# Side-chain replacements in a minibinder against ATP synthase subunit delta

The starting design was a 68-residue minibinder whose two helices lay against a mostly helical surface of ATP synthase subunit delta from Thiotrichaceae.

Target sequence (possibly one domain of the protein): MELATLARPYAEALFELAVETDNLTQWSNLIEFLSVVTSSPELEEITRNPQVDKETLLKFLWELCQEGCCQQTELSAEFEKQAENLIQTLVENDRLLAVAEIAKQYELLKAKQEAYVSVEVTSTYAVRAPQKAELIKMLEKRYGKKVNVNITIDRSLMGGWLIRANDQLIDLSVRGRLENMAVELQG

Starting binder: SESRYRLSVRFFSLLREFMKKFRRAAAELRREAGGMSPEELRRAYRRIFARFLRELLRELAELLRRNQ

Structure prediction before any mutation:
């Protein structure tokens, strides 16, 4: 059975939990840390040794995570309980070998969720819901990604839009057109 | 079972020594971190932790081999 197949239900369940609890970054840090630890040949040797029972292994991994990943940020008791439960489930089901693949699949899901371009739109006038929807659609075509649109009002634009994204400015305002005309006439 | 208990005690003794060494190195890094960006500091912590982790896991694996 392939590691990708074994990993998929864990990665999907973890991602859904991270979205539901708004902990995408915290879970990313934890699962990446576990991936580094569990990829060690020495840890594989440790987990195979019959003198190391599953309770000892769980306690060891959890204490290591608390020191290496969780100590620098105060995390909720709920997150810590969920993290310990995840580690327990992985140990009990002999899935530590799949953790690297779980992390890989989790990060792909997280990247899809976070594949947004932040767009600041300055409008001369208030933007109604149908206009906002059409603006979002246009911006998504332009950037090939989903967009997070923040709209502010500036009547000095004299009409049109000012769009700022990815250090790029697109000036579709009447003010901008008049300023460009003034520069060209001064030539 | 008594042998397993003694092994567990030594196992976690090594873990606690690792934590102490890492905390000491991390504190020194923070004290000497003037001029580092937050991202640079995080990368430095990760490098230190990875080094100590590799040493810990190697020592634990050897401990287990000697007690077989």
């Amino acid at each position: 059975m392939e590691l990708a197949t074994l990993a998929r239900p864990y990665a999907e369940a973890l991602f859904e939990l991270a979205v539901e609890t708004d902990n995408l970054t915290q879970w990313s840090n934890l699962i990446e840390f576990l991936s580094v630890v569990t990829s060690s040949p020495e840890l594989e040797e440790i987990t195979r040794n019959p003198q190391v029972d599953k309770e000892t292994l769980l306690k060891f991994l959890w204490e290591l995570c608390q020191e290496g990943c969780c100590q620098q940020t105060e995390l909720s008791a709920e997150f810590e309980k969920q993290a310990e439960n995840l580690i327990q489930t992985l140990v009990e089901n002999d899935r530590l070998l799949a953790v690297a693949e779980i992390a890989k699949q989790y990060e792909l899901l997280k990247a899809k969720q976070e594949a947004y371009v932040s767009v600041e739109v300055t409008s001369t006038y208030a933007v109604r819901a149908p206009q906002k929807a059409e603006l979002i659609k246009m911006l998504e075509k332009r950037y090939g990604k989903k967009v997070n649109v923040n709209i502010t009002i500036d009547r000095s634009l004299m009409g049109g839009w000012l769009i700022r994204a990815n250090d790029q400015l697109i000036d579709l305002s009447v003010r901008g057109r008049l300023e460009n005309m003034a520069v060209e006439l001064q030539g | 079972s008594e042998s397993r208990y003694r092994l567990s005690v030594r196992f976690f003794s090594l873990l606690r020594e690792f934590m102490k060494k890492f905390r000491r190195a991390a504190a020194e890094l923070r004290r000497e971190a003037g001029g580092m960006s937050p991202e640079e500091l995080r990368r430095a912590y990760r490098r230190i932790f990875a080094r100590f982790l590799r040493e810990l896991l190697r020592e634990l694996a050897e401990l287990l081999r000697r007690n077989q």

Binder Phe11, Phe12 and Leu15 in the first helix, and Leu56, Leu57 and Leu60 in the second, gathered around target Phe60. Binder Arg23 and Arg65 formed salt bridges with target Glu67 and Glu45, respectively.

All structures were computed, and each effect came from comparing predicted interfaces, not from measurement. Each variant was made from, and compared with, the best design so far, called the current lead. Residues belong to the binder unless marked as the target's.

## Leu64→Lys

Leu64, late in the second helix, rested against target Ile46, Asn49 and Val52. The predicted verdict on lysine was greatly reduced binding. The variant could not be placed reliably on the target, perhaps because a charged group is costly to bury against isoleucine and valine.

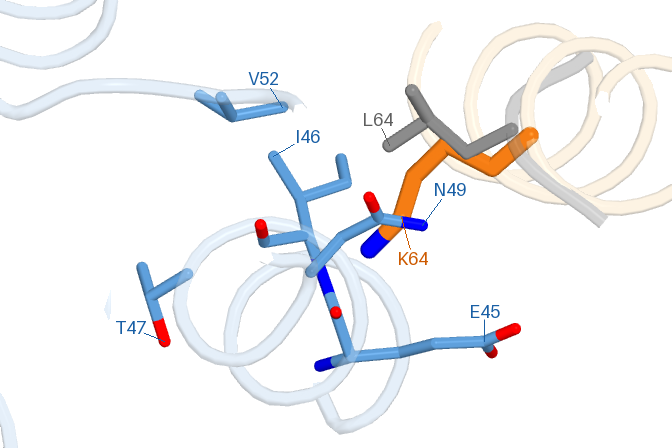
Leu64→Lys overlaid on the earlier pose, with the old side chain gray, the new one orange, and target residues including Ile46, Asn49 and Val52 blue. These views use one predicted model apiece and draw its polar contacts as dashes; a bond that most other predictions lack is treated as absent in the text.

## Lys20→Arg and Ala61→Leu

Lys20, in the first helix, had no stable target contact, while Ala61, in the second, touched target Glu42. Put simply, the pair made the modelled binder stick more tightly, and the variant became the current lead.

Arg20 also lacked stable contacts, but Leu61 reached target Glu42, Glu45 and Ile46. Arg58 gained a salt bridge to target Glu42, while Asn67 lost a backbone hydrogen bond to target Gln51. Leucine plausibly filled space left by alanine, although neither replacement was tested alone.

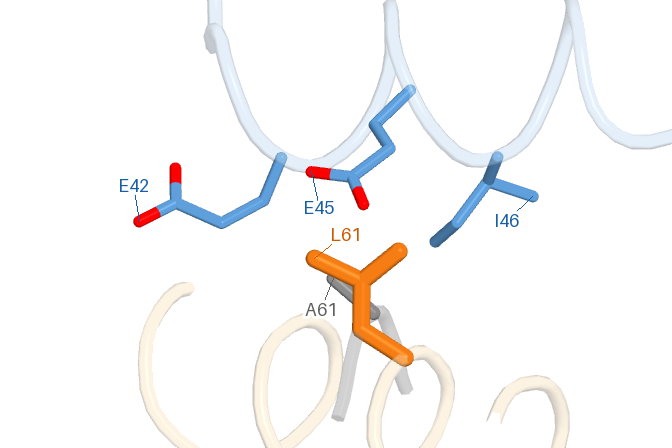
Ala61→Leu with target Glu42, Glu45 and Ile46.

## Leu61→Ile

Leu61 now lay across target Glu42, Glu45 and Ile46. Isoleucine made predicted binding essentially no different, and leucine stayed. The same partners were retained, suggesting that either branching pattern fitted.

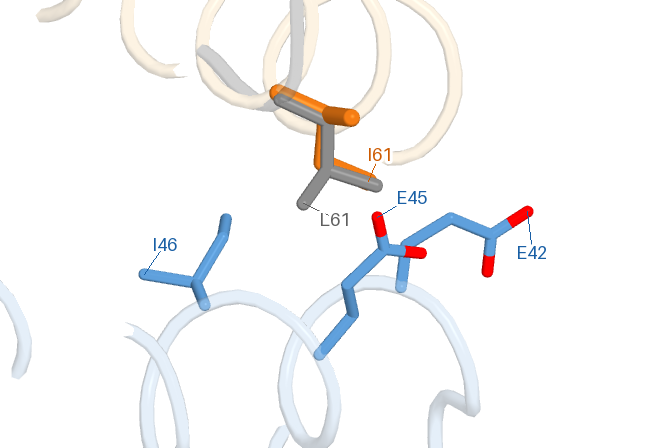
Leu61→Ile with target Glu42, Glu45 and Ile46.

## Leu60→Val

Leu60, in the second helix, contacted target Ile46 and Phe60. After replacement with valine, the binder showed a large predicted gain in affinity, and this variant became the current lead.

Valine kept both partners. Further along the helix, Tyr45 gained contact with target Phe33, and Phe49 and Leu53 with target Val36. The shorter side chain may have let the whole helix settle closer.

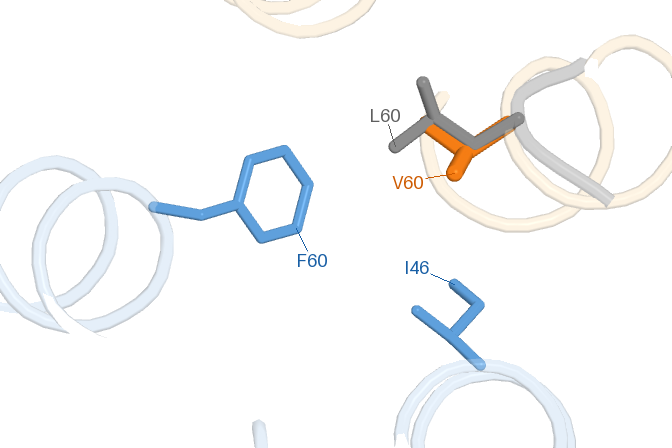
Leu60→Val with target Ile46 and Phe60.

## Arg23→Glu

Arg23, in the first helix, lay against target Glu67 and formed a salt bridge with it. The computed verdict on glutamate was sharply reduced binding, so arginine remained. Glu23 put a negative charge near target Glu67, probably turning attraction into repulsion.

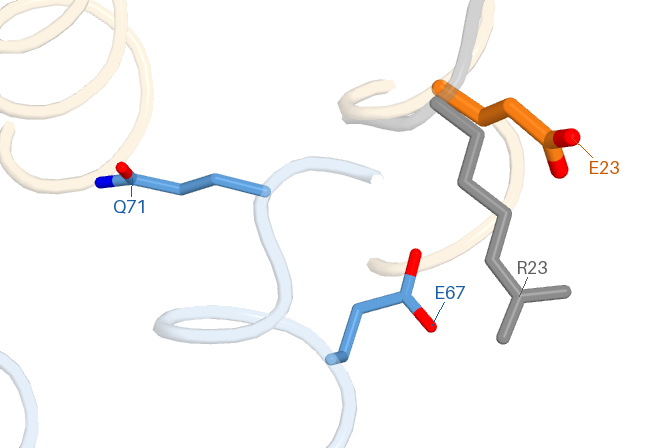
Arg23→Glu with target Glu67 and Gln71.

## Arg4→His, Glu32→Asn and Arg42→Lys

Arg4, early in the first helix, grazed target Gln51 and Asp53. Glu32, late in that helix, and Arg42, in the second, had no persistent target contacts. Together, the replacements made the modelled binder stick much less tightly, and none was kept.

His4 brushed target Gln51, Lys42 brushed target Asn29, and Asn32 remained unengaged. Tyr45 lost its contact with target Phe33 and its hydrogen bond to the backbone of target Gly68, while Phe49 left target Val36. That end of the interface apparently loosened, but no single replacement could be blamed.

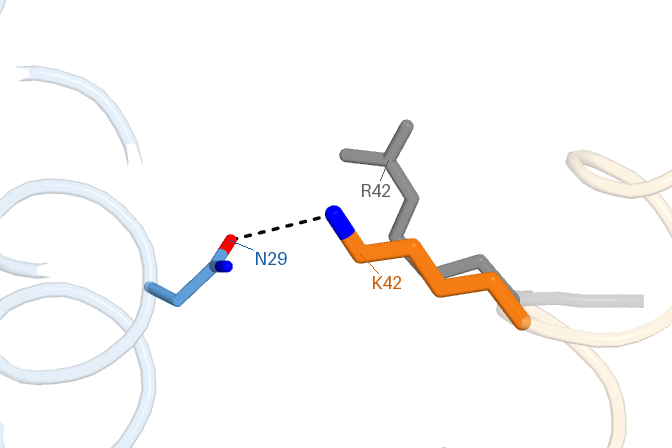
Arg42→Lys with target Asn29.

## Arg46→His

Arg46, in the second helix, leaned on target Glu32 and formed a salt bridge with it. Histidine made predicted binding far weaker and was not adopted. Shorter and mostly uncharged, it held no stable contact, suggesting that this lead relied on position 46 reaching the target.

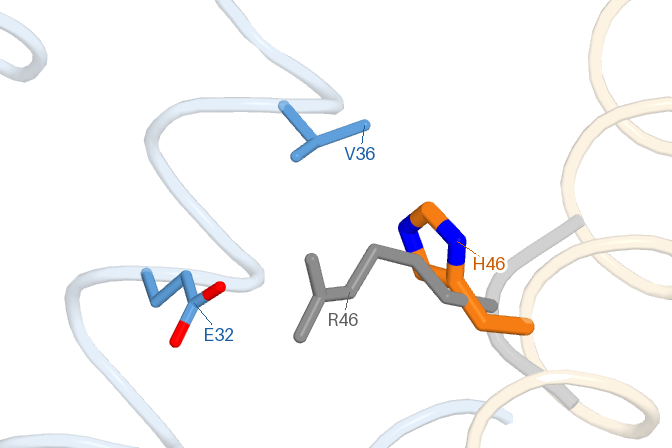
Arg46→His with target Glu32 and Val36.

## Phe11→Ile, Met19→Lys and Tyr45→Ile

In the first helix, Phe11 touched target Val52, Thr56 and Phe60, and Met19 touched target Glu63 and Glu67. Tyr45 lay against target Phe33 and Gly68, hydrogen-bonding to the latter's backbone. After these replacements, the binder showed a predicted gain in affinity and became the current lead.

Ile11 retained only target Phe60, and Ile45 grazed target Gln71 and Gln72. Lys19 formed a salt bridge with target Glu63 while still touching target Glu67. Phe22 and Ala26 now met target Gln71, and Arg30 hydrogen-bonded to its backbone. Better charge pairing and smaller side chains may both have helped, but their contributions were not separated.

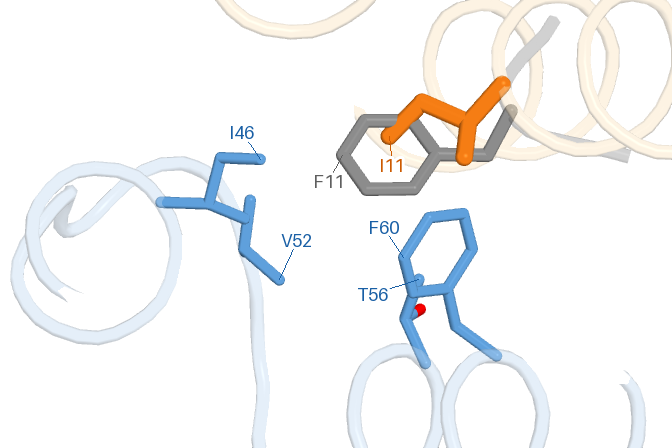
Phe11→Ile with target Ile46, Val52, Thr56 and Phe60.

## Arg4→His and Arg46→His

In the current lead, Arg4 hydrogen-bonded to the backbone of target Pro50. Arg46 contacted target Glu32 and Phe33 and kept its salt bridge. The predicted verdict on the pair was unchanged binding, and the lead stood.

His4 only skimmed target Gln51. His46 lost the salt bridge but now stayed against both target residues, which may explain why it was tolerated in this background.

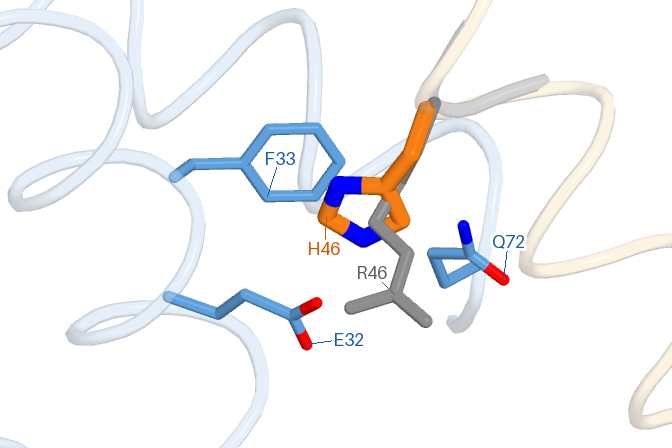
Arg46→His with target Glu32, Phe33 and Gln72.

## Arg4→His

This variant changed only Arg4, the partner of the target Pro50 backbone. The modelled binder stuck about as tightly as before, so arginine stayed. His4 instead touched and hydrogen-bonded to target Asp53, suggesting that the original bond was dispensable.

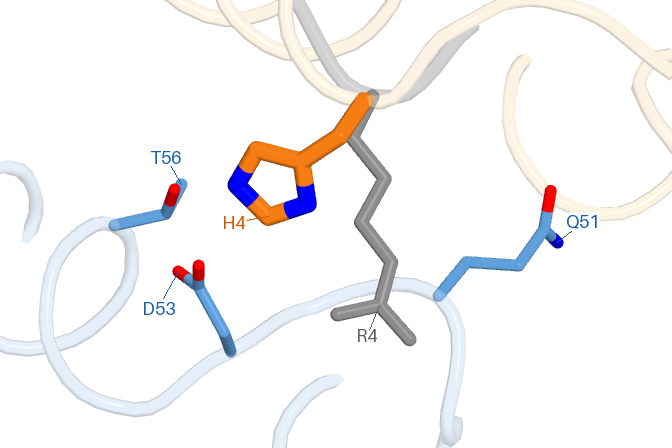
Arg4→His, with the old binder overlaid on the new pose, beside target Gln51, Asp53 and Thr56.

## Arg42→Ala

Arg42 now rested on target Gln72 and made a backbone hydrogen bond with it. Alanine made computed binding no different and was not carried forward. The packing disappeared but the hydrogen bond survived, so the long side chain probably added little.

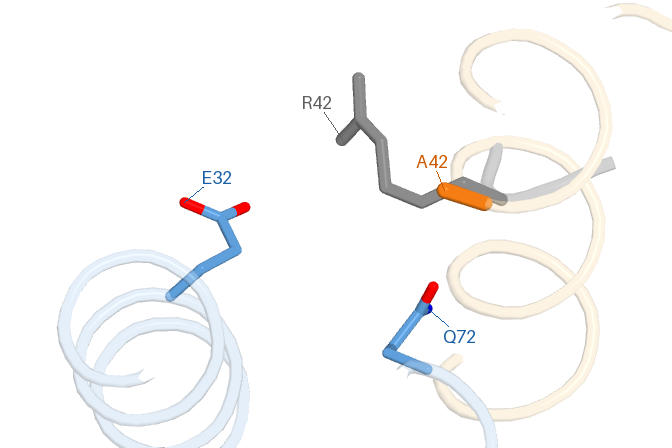
Arg42→Ala with target Glu32 and Gln72.

## Leu7→Ile and Arg46→His

Leu7, in the first helix, touched target Gln51, and Arg46 paired with target Glu32 beside target Phe33. After both replacements, predicted affinity was level with the current lead, which was retained.

Ile7 kept its partner, and His46 kept its packing without the salt bridge. Arg4 gained contact with target Gln51 as Asn67 lost a hydrogen bond to it, possibly an even trade.

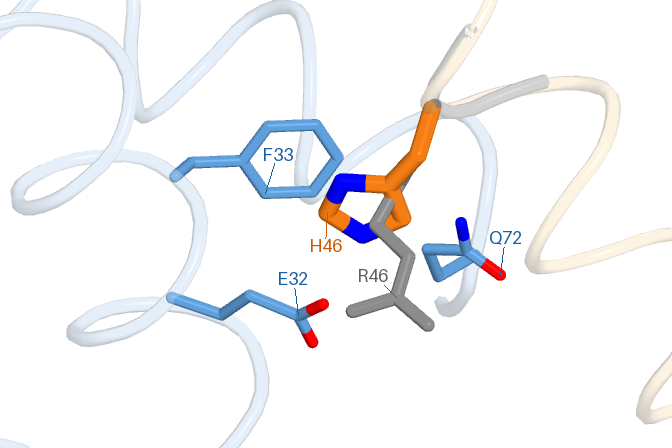
Arg46→His, from the variant carrying Leu7→Ile, with target Glu32, Phe33 and Gln72.

## Arg46→His in the current lead

Here Arg46, with its salt bridge to target Glu32, was replaced alone. The computed verdict was unchanged binding, and arginine remained. His46 still lay against target Glu32 and Phe33. The replacement that had been so costly earlier was thus neutral, perhaps because the new contacts around target Gln71 now steadied this end.

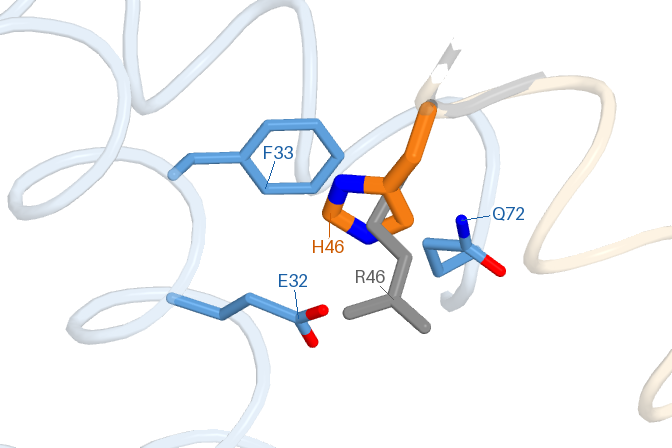
Arg46→His with target Glu32, Phe33 and Gln72.

## Ser8→Val, Arg46→His and Glu55→Ile

Ser8, in the first helix, grazed target Thr56. Arg46 paired with target Glu32, and Glu55, in the second helix, had no stable target contact. With these replacements the modelled binder stuck much as before, leaving the lead in place.

Val8 still only grazed its neighbor, Ile55 remained unengaged, and His46 again packed without a salt bridge. The added nonpolar surface apparently found little to cover.

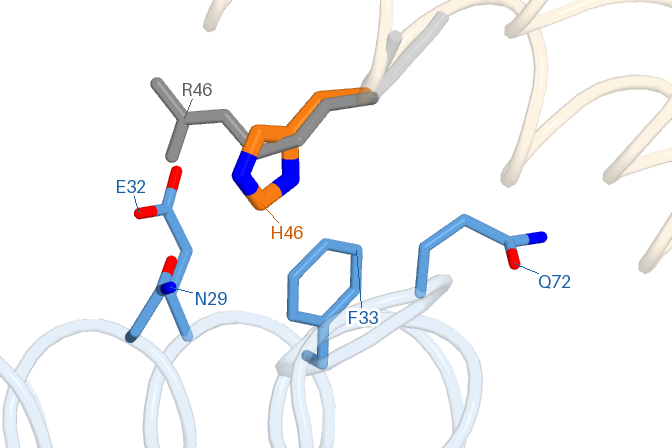
Arg46→His with target Asn29, Glu32, Phe33 and Gln72.

## Arg54→Gln

Arg54, in the second helix, made no lasting contact with the target. Glutamine left predicted binding no different and was not kept. It likewise had no partner, consistent with a position outside the interface.

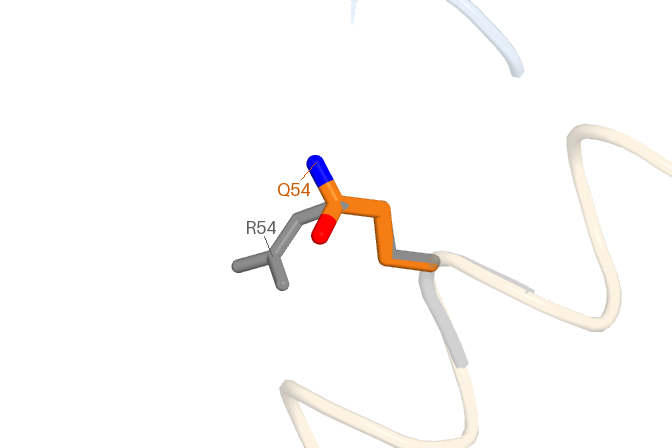
Arg54→Gln, with no target residue near enough to draw.

## Leu56→Thr

Leu56, in the second helix, touched target Phe60. After replacement with threonine, predicted affinity matched the current lead, which stood. Thr56 lost that contact, and Arg4 lost its bond to the target Pro50 backbone. The other side chains surrounding target Phe60 may have sufficed.

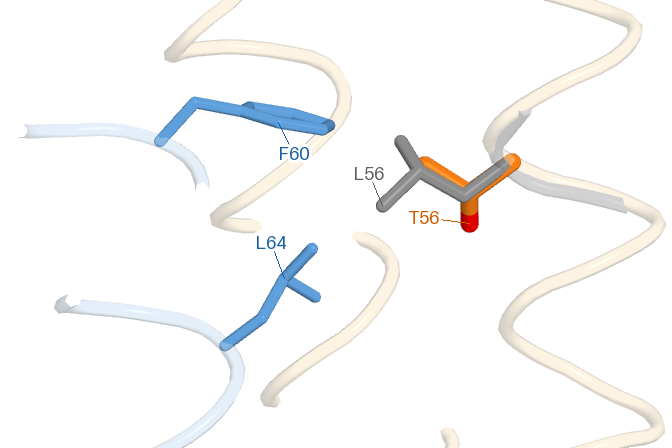
Leu56→Thr with target Phe60 and Leu64.

## Arg4→Leu

Arg4 still hydrogen-bonded to the backbone of target Pro50. The predicted verdict on leucine was unchanged binding, so arginine stayed. Leu4 rested on target Gln51 instead, again suggesting that this position accepted varied chemistry.

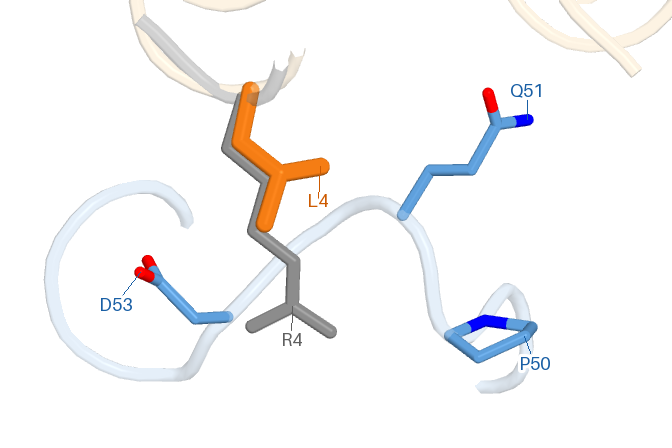
Arg4→Leu with target Pro50, Gln51 and Asp53.

## Gln68→Tyr

Gln68, the terminal residue, lightly touched target Asn49 and Gln51. With tyrosine the modelled binder stuck about as tightly, and the lead was unchanged. Tyr68 only brushed target Gln51, while Leu64 lost its packing and backbone hydrogen bond with that residue. These loop contacts seemed to contribute little.

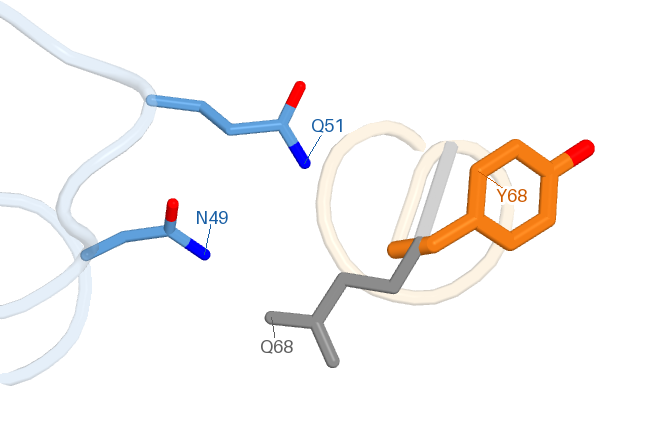
Gln68→Tyr with target Asn49 and Gln51.

## The final design

The best design carried Phe11→Ile, Met19→Lys, Lys20→Arg, Tyr45→Ile, Leu60→Val and Ala61→Leu. It was predicted to bind far better than the start, with a confidently modelled interface.

Final binder: SESRYRLSVRIFSLLREFKRKFRRAAAELRREAGGMSPEELRRAIRRIFARFLRELLREVLELLRRNQ

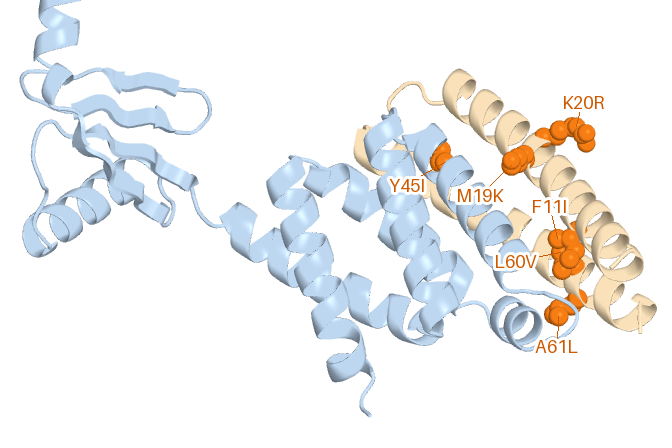
The final complex, with the target pale blue, the binder pale orange, and side chains differing from the start as orange spheres.

## What the predictions favor

The predictions favored a closely fitted nonpolar core over target Ile46, Val52 and Phe60. That meant leucine rather than lysine at binder position 64, compact valine at 60, and leucine or isoleucine at 61. Phe12, Leu15, Phe49, Leu53 and Leu57 extended the core toward target Phe33, Val36, Val37 and Leu64, although they were never varied.

Around this core, the models favored positive side chains facing target glutamates. The clearest case was Arg23 opposite target Glu67, while Lys19, Arg58 and Arg65 paired with target Glu63, Glu42 and Glu45, respectively. Arginine was the safer choice at 46, where histidine was tolerated only in the later lead. Positions 4, 7, 8, 42, 54, 55, 56 and 68 accepted the replacements tried in that lead without predicted gain.

The features to avoid, on these predictions, were a charge in the nonpolar site at 64, a negative side chain facing target Glu67, and excess bulk at 60.